Q: What surface does this minibinder cover? The target is a PRC-barrel domain-containing protein, possibly just one domain of it.

Target sequence: MRFCDLTEKEVINVCDCKCLGNVHDLDIDECDGTIRALIVPGPGKWFGCFCREFELFIPWCKIVRIGPDIILVDIDEKEAKHKV

Starting binder, 93 residues: GPNPGLALFFGYYRIRAKDKDGEKELRAVAILKKDGSVPLYLGAPKNDELAKRIWKRLLKQTPKIVKEIKKNLDKKKFEMEVDGIKLKFKRLN

A model of the two together, with the target as the first chain:
């Protein structure tokens, strides 16, 4: 599976079955090359010079299943938010 | 690591659920595994009391909902009724 295949899948949280969006980036451990997390852009769009963006940091171990068109995750959205 | 199990089918559904008190939208994911089991995840919007009450009632009816999903795997839309709640499913994937 290639990174572009991951980005085409919708990320859905099991706790509320909310669609969180698509993967846009990966967090990789520089020491051993493992994937630490999937990075999903935060909800909504923030435009303007004073707005801050959030992203969702989804640890790899929180992935429940990777399907053909869906990535099912088990996260607390509040804990997963990281400022950009 | 994540377990990308041996699933035959992933269904992501919008469910319009109607009882005597109103109609609410819920979401669901059903996974059909090779062994014939169908894990079902039901979700309701947060901070919506009617949706949460409907959701709690539907959790008790999971076996009936799973049976109906299995009958309709080839369809994007279907309906059922359980516990006095009318359910309209639309598969989003």
């Amino acid at each position: 599976m290639r990174f572009c295949d991951l980005t085409e899948k919708e990320v859905i949280n099991v706790c509320d079955c909310k669609c969180l969006g698509n993967v846009h980036d990966l967090d990789i451990d520089e020491c051993d090359g493992t994937i630490r997390a999937l990075i999903v852009p935060g909800p909504g769009k923030w435009f303007g010079c004073f707005c801050r963006e959030f992203e969702l940091f989804i640890p790899w171990c929180k992935i429940v299943r990777i399907g053909p068109d869906i990535i099912l995750v088990d996260i607390d959205e509040k804990e997963a938010k990281h400022k950009v | 690591g994540p377990n990308p199990g041996l699933a035959l089918f992933f269904g992501y559904y919008r469910i319009r659920a109607k009882d005597k008190d109103g109609e609410k939208e819920l979401r669901a994911v059903a996974i059909l595994k090779k062994d014939g089991s169908v894990p079902l995840y039901l979700g309701a919007p947060k901070n919506d009391e009617l949706a949460k009450r409907i959701w709690k009632r539907l959790l008790k009816q999971t076996p009936k909902i799973v049976k109906e999903i299995k009958k309709n795997l080839d369809k994007k839309k279907f309906e059922m009724e359980v516990d006095g709640i009318k359910l309209k499913f639309k598969r989003l994937n």

A: It covers a patch of strands and adjoining loops. Binder Y12, V29 and Y41 meet the target's hydrophobic I12, V14, I70 and L72, binder R27 lies against target C17, and binder F10 and I31 rest on target R65. Every structure and outcome here comes from computation, not from an assay.

Q: With the starting binder as the template, does Y12L/I31V leave binding unchanged?

A: No, predicted binding goes down. In the template, binder Y12 on the first strand touches target I12, C17 and I70 and hydrogen bonds to the C17 backbone, while binder I31 on the second strand meets target R65. Both side chains shrink, and the design has no reliable pose, so this pair alone cannot show which edit is responsible.

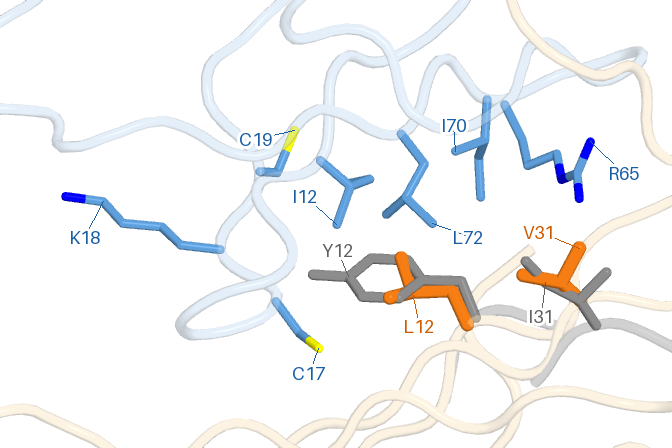
Y12L/I31V near target I12, C17, R65 and I70, with old side chains gray, new ones orange and target residues blue. Dashes in these pictures mark polar contacts in a single prediction; the text counts only contacts that most of the models share.

Q: Does P4A disrupt the binder's association with the target?

A: Yes, association is predicted to suffer. Binder P4 sits in a loop and only grazes target R65 and I66, yet the alanine design cannot be placed with confidence. Such light contacts do not explain the loss.

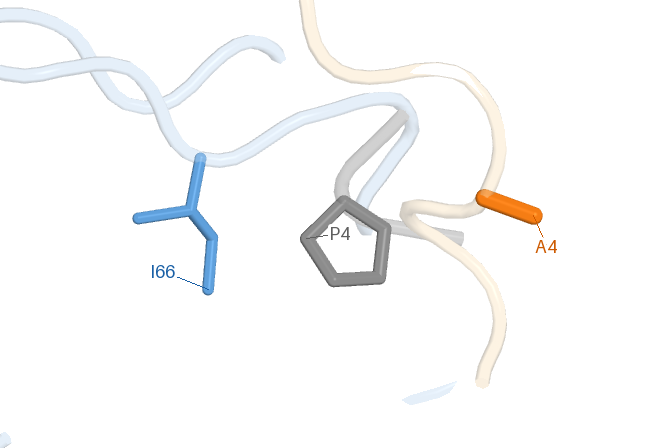
P4A beside target I66, overlaid on the template's pose.

Q: Is the effect of N93D on affinity positive, negative, or null?

A: Strongly negative, by prediction. N93, the binder's last residue, rests against target I70, and with aspartate no dependable pose emerges. The shape is similar but the charge is now negative, which may be unwelcome near target D69.

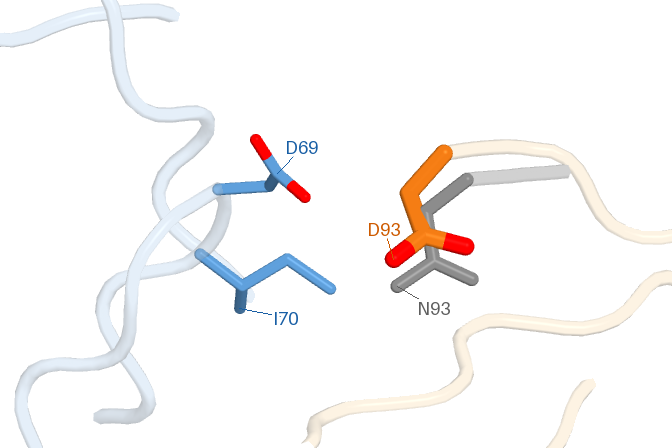
N93D beside target D69 and I70.

Q: Would R27F tighten or loosen the grip on the target?

A: It is expected to loosen it greatly. Binder R27, on the second strand, lies against target C17, and the phenylalanine design has no settled placement. A rigid ring may be a poor substitute for a flexible chain that can touch the target while keeping its charged tip in water.

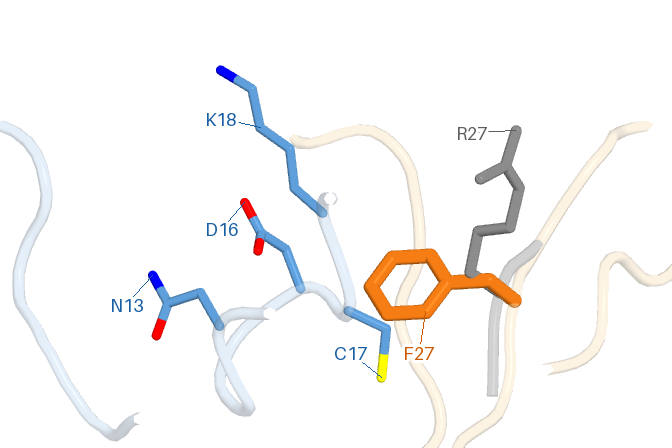
R27F near target D16, C17 and K18, overlaid on the template's pose.

Q: Would the A28Y design be a stronger or a weaker candidate for binding?

A: Much weaker, the prediction suggests. Binder A28, also on the second strand, only brushes target C17, and tyrosine leaves the pose uncertain. Neighbouring side chains on a strand point opposite ways, so a large ring here might crowd the binder's own fold.

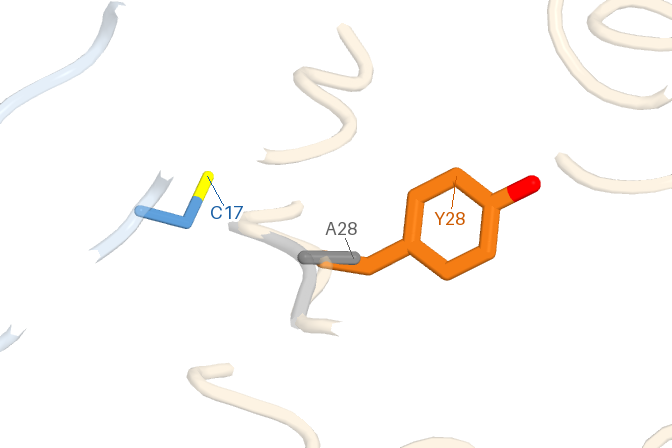
A28Y near target C17, overlaid on the template's pose.

Q: What is the impact of I31K on binding strength?

A: Computed binding strength falls sharply. Binder I31 leans on target R65, and the lysine design finds no convincing arrangement. Isoleucine can cover the hydrocarbon stem of an arginine, whereas lysine probably brings two positive charges together.

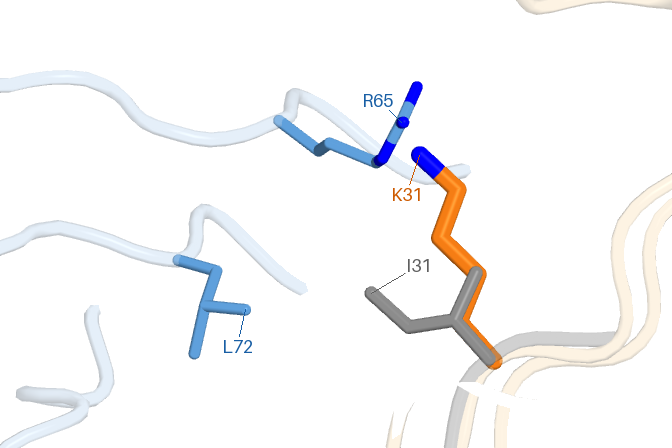
I31K near target R65 and L72, overlaid on the template's pose.

Q: Does N93E leave binding unchanged?

A: No, predicted binding goes far down. The template's asparagine touches target I70, but glutamate gives no trustworthy pose. Both acidic replacements fare badly despite their different lengths, which points to charge, perhaps repulsion from target D69 or E10.

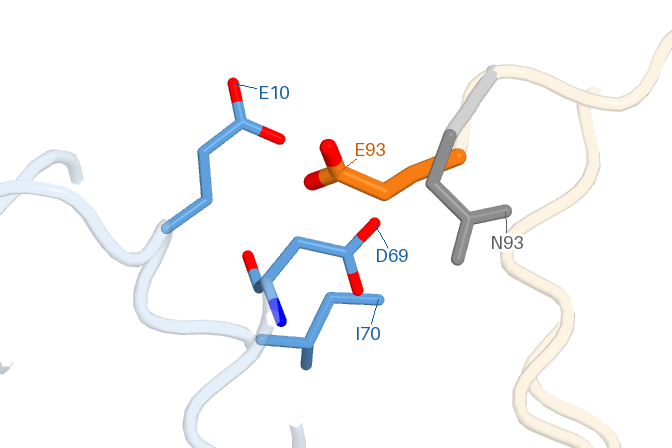
N93E near target E10, D69 and I70, overlaid on the template's pose.

Q: Does Y41W disrupt association with the target?

A: Yes, modelled association is severely disrupted. Binder Y41, on the third strand, covers target V14 and L72, while the tryptophan design cannot be reliably positioned. Tryptophan suits hydrophobic surfaces in general, but its double ring may be too broad for this spot.

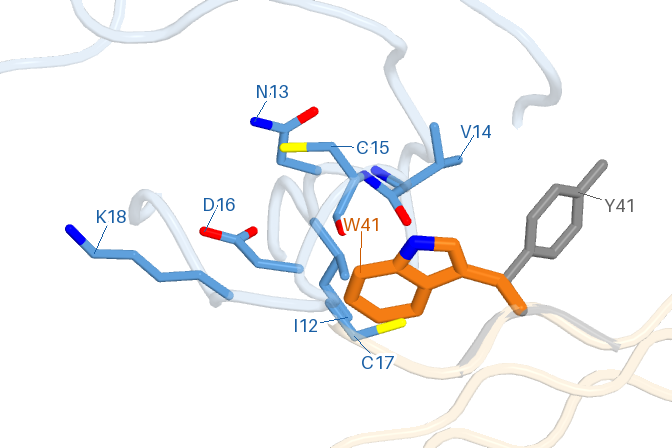
Y41W near target I12, V14 and C17, overlaid on the template's pose.

Q: Is the effect of Y12L alone on affinity positive, negative, or null?

A: Negative, with a large predicted loss. Leucine lacks both the ring that lies on target I12, C17 and I70 and the hydroxyl that can reach the C17 backbone, and no clear pose results. This edit is enough to do harm by itself. The contacts do not show why the drop is milder alongside I31V.

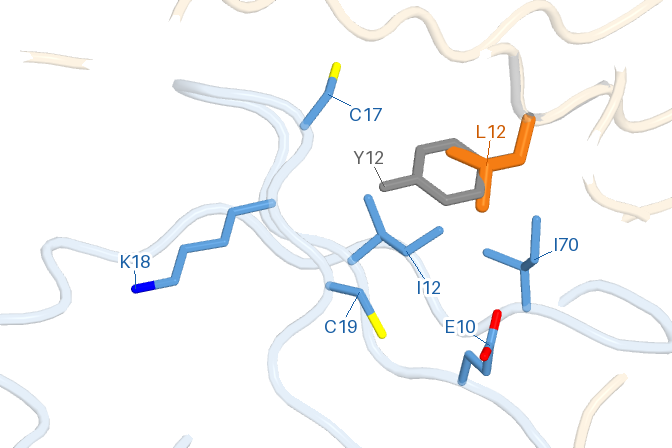
Y12L near target I12, C17 and I70, overlaid on the template's pose.

Q: Would Y12F tighten or loosen the grip?

A: Loosen it considerably, according to the prediction, and the placement is again doubtful. Phenylalanine keeps the ring and removes only the hydroxyl. That suggests the hydrogen bond to the backbone of target C17 is central to what binder Y12 contributes.

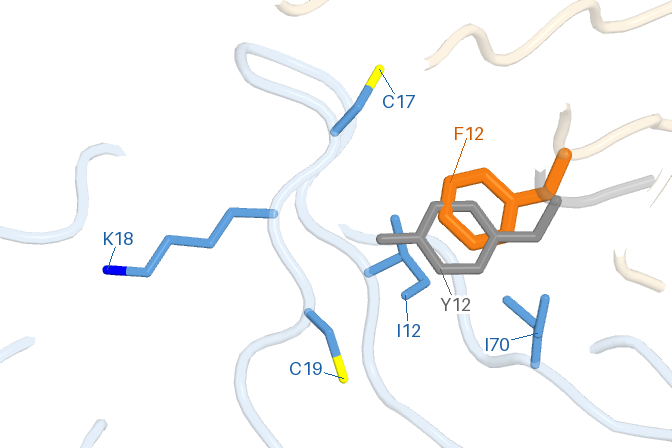
Y12F among target I12, C17, C19 and I70.

Q: Would P4D/A28L make a stronger or a weaker candidate?

A: Neither; its predicted binding is about equivalent, so the template stays. Where binder P4 only grazes the target, D4 makes a backbone hydrogen bond to target R65. Binder G5 gains one too, and binder P2 meets target I66, all without a net benefit. Binder L28 brushes target C17 just as alanine does, so that position seems to accept leucine more easily than tyrosine, at least in this pairing.

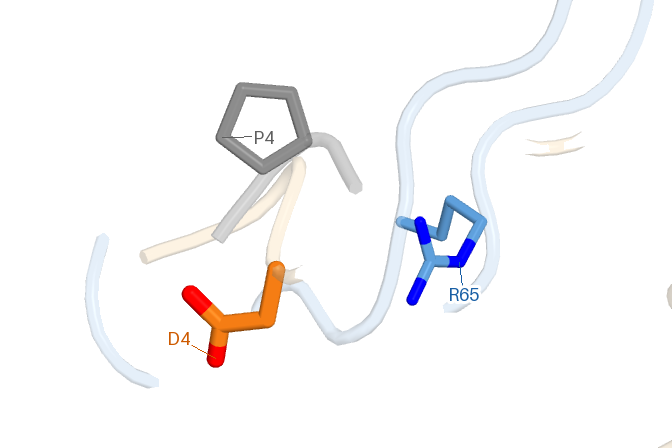
P4D beside target R65, with the template overlaid on the new pose.

Q: What is the impact of V29I on binding strength?

A: Predicted binding strength decreases steeply. Binder V29, on the second strand, sits against target L72, and isoleucine yields no credible pose. The edit adds a single carbon and stays hydrophobic, so the likely problem is a lack of room.

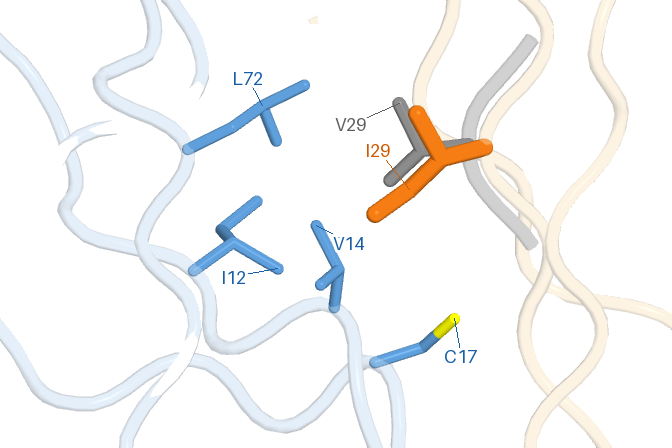
V29I among target I12, V14, C17 and L72.

Q: Does A44K leave binding unchanged?

A: No, predicted binding goes up, and this design becomes the template. Binder A44, in a loop, hardly reaches target D16, whereas K44 forms a backbone-to-backbone hydrogen bond with target C15. That bond does not use the lysine side chain, so the edit may work by settling the loop closer, possibly helped by attraction to the acidic D16.

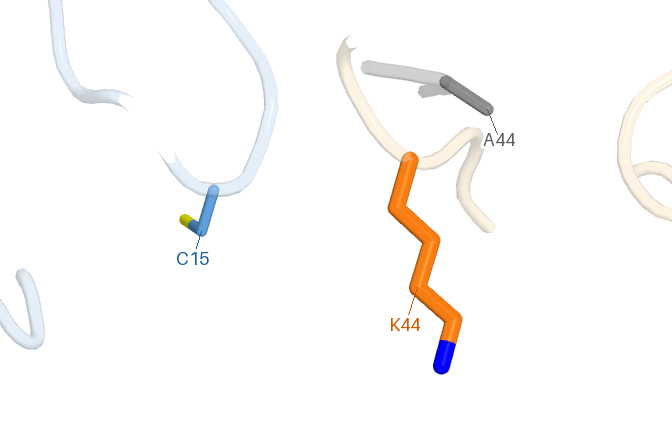
A44K beside target C15.

Q: Does K33E disrupt the new template's association with the target?

A: No, association is predicted to improve, and the edit joins A44K in the template. Binder K33, in a loop, holds a positive charge close to target R65, and E33 replaces that mismatch with a salt bridge. Binder V29 also gains contact with target I12. Turning repulsion into attraction is the likeliest explanation.

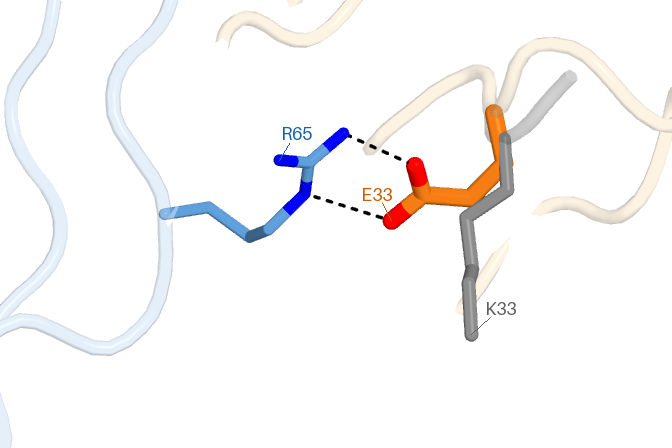
K33E beside target R65.

Q: Is the effect of L6Q on affinity positive, negative, or null?

A: Essentially null in the prediction, so the template keeps L6. With either side chain, this binder loop residue touches target I66 and makes a backbone hydrogen bond to target R65. Glutamine's stem apparently serves about as well as leucine here.

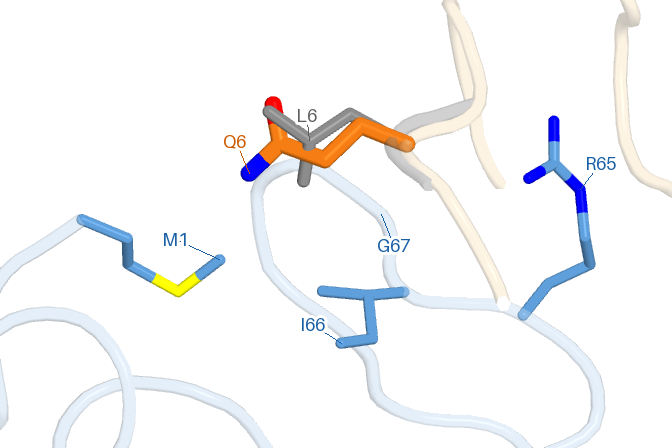
L6Q near target R65, I66 and G67.

Q: Would P4L/L8N tighten or loosen the grip?

A: Neither is expected, and the edits are not kept. In the current template, binder P4 touches target W60, I63 and I66 and has a backbone hydrogen bond to R65; L4 retains only the W60 and I63 contacts. On the binder's first strand, N8 gives up the faint touch of L8 on target P68, and elsewhere binder V29 loses target C17. These contacts seem dispensable, unless the edits offset each other.

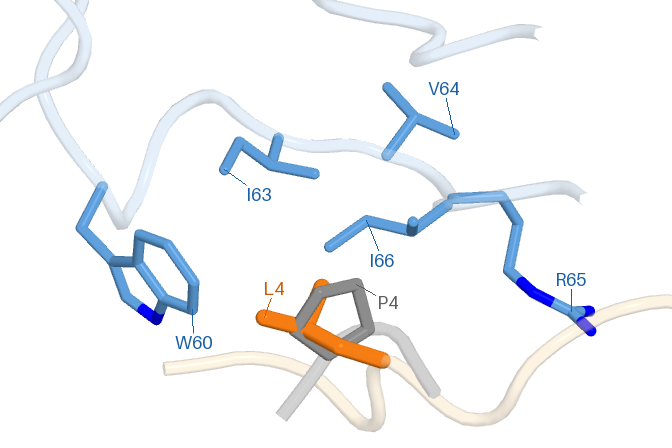
P4L near target W60, I63, R65 and I66.

Q: Would L42V/G43N be a stronger or a weaker candidate?

A: Weaker, as modelled. Binder L42, on the third strand, skims target C15 and C17, and V42 skims only C17. In the following binder loop, N43 presses on target D16 and C17, which glycine scarcely reaches. Meanwhile binder R27 loses target C17, and binder V29 loses target I12 and C17. The new loop contact may come at the second strand's expense, though neither edit is isolated.

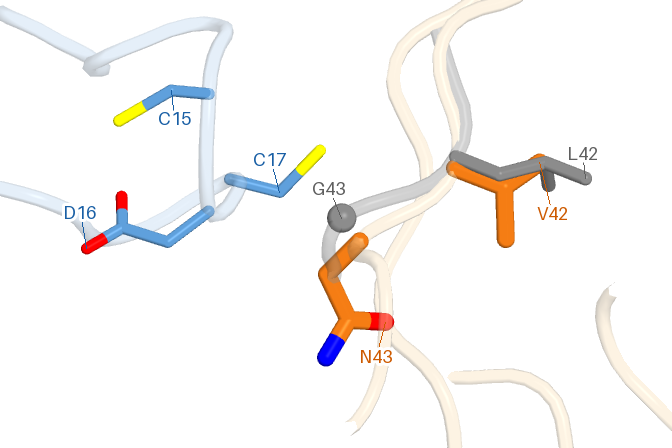
L42V/G43N beside target C15, D16 and C17.

Q: What is the impact of F9Y/F10T on binding strength?

A: Computed binding strength increases, and both first-strand edits enter the template. Binder F10 spreads over target R65, I66, G67, I70 and L72. The smaller T10 fits against target G67, P68 and I70 and hydrogen bonds to the D69 backbone. Binder Y9 just reaches target P68, where F9 has no steady contact.

Binder A7 and E33 also gain packing against target R65, while binder V29 and N93 lose target C17 and I70, respectively. A small hydroxyl-bearing side chain plausibly suits this target loop's exposed backbone, but the credit belongs to the pair.

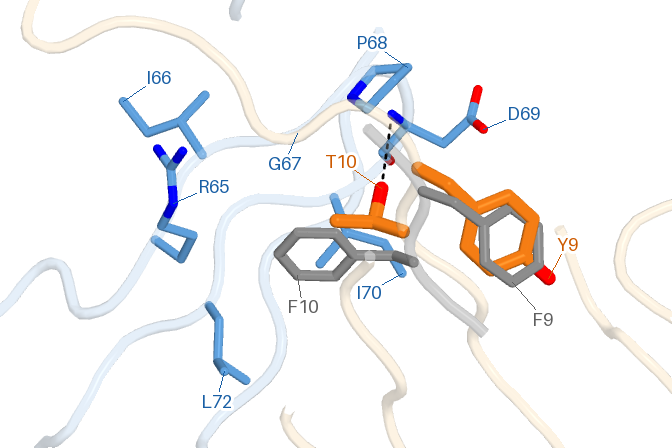
F9Y/F10T near target G67, P68, D69 and I70.

Q: Does Y9L leave binding unchanged?

A: Yes, predicted binding is about the same, and the template keeps Y9. Either side chain makes only glancing contact with target P68. Binder position 9 apparently does not need tyrosine, which hints that F10T matters more in the preceding pair.

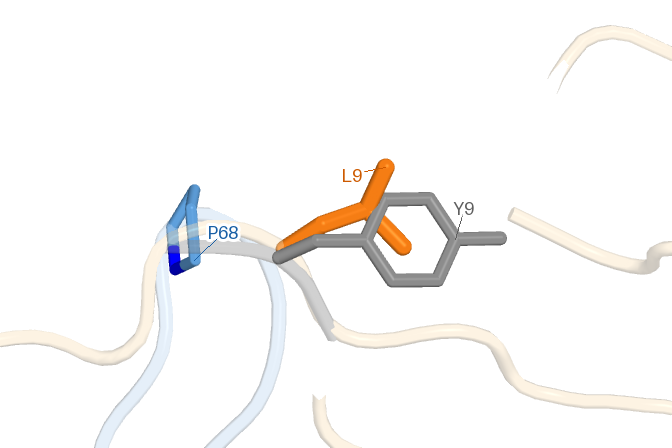
Y9L beside target P68.

Q: Which design comes out best overall?

A: The one carrying F9Y/F10T/K33E/A44K. It is predicted to bind far better than the starting binder, and its interface is modelled with confidence.

Final sequence: GPNPGLALYTGYYRIRAKDKDGEKELRAVAILEKDGSVPLYLGKPKNDELAKRIWKRLLKQTPKIVKEIKKNLDKKKFEMEVDGIKLKFKRLN

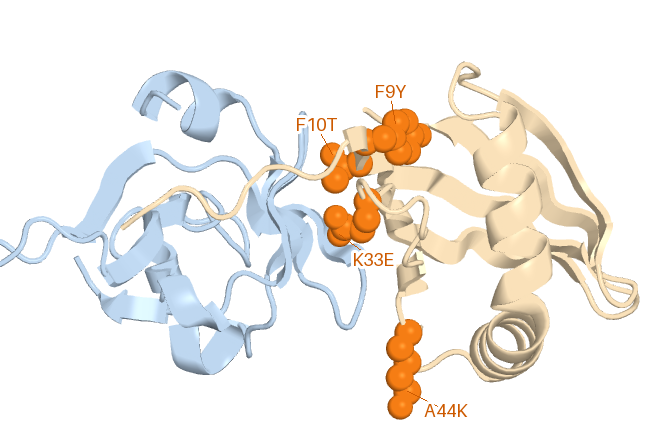
The whole final complex, with the target pale blue, the binder pale orange and side chains that differ from the start as orange spheres.

Q: What does this target want from a binder?

A: The predictions favor a closely fitted hydrophobic centre: binder V29 on target I12 and L72, binder Y41 on target V14 and L72, and binder Y12 on target I12, C17 and C19, with its hydroxyl available to the C17 backbone. They also favor keeping binder R27 against target C17.

Around that centre, they favor complementary charge and hydrogen bonds to the target's backbone. Target R65 suits a hydrophobic binder I31 and an acidic binder E33. The target's loops suit a small polar binder T10, seen only alongside an edit at position 9, and binder K44, whose backbone pairs with target C15. Binder positions 6 and 9 look more permissive.

The predictions argue against extra bulk at binder positions 29 and 41, phenylalanine at 27, tyrosine at 28, alanine at 4 and the L42V/G43N pair. They also disfavor losing tyrosine at 12, positive charge at 31 or 33, and an acidic side chain at 93, where neutral asparagine ends up hydrogen bonded to target D69.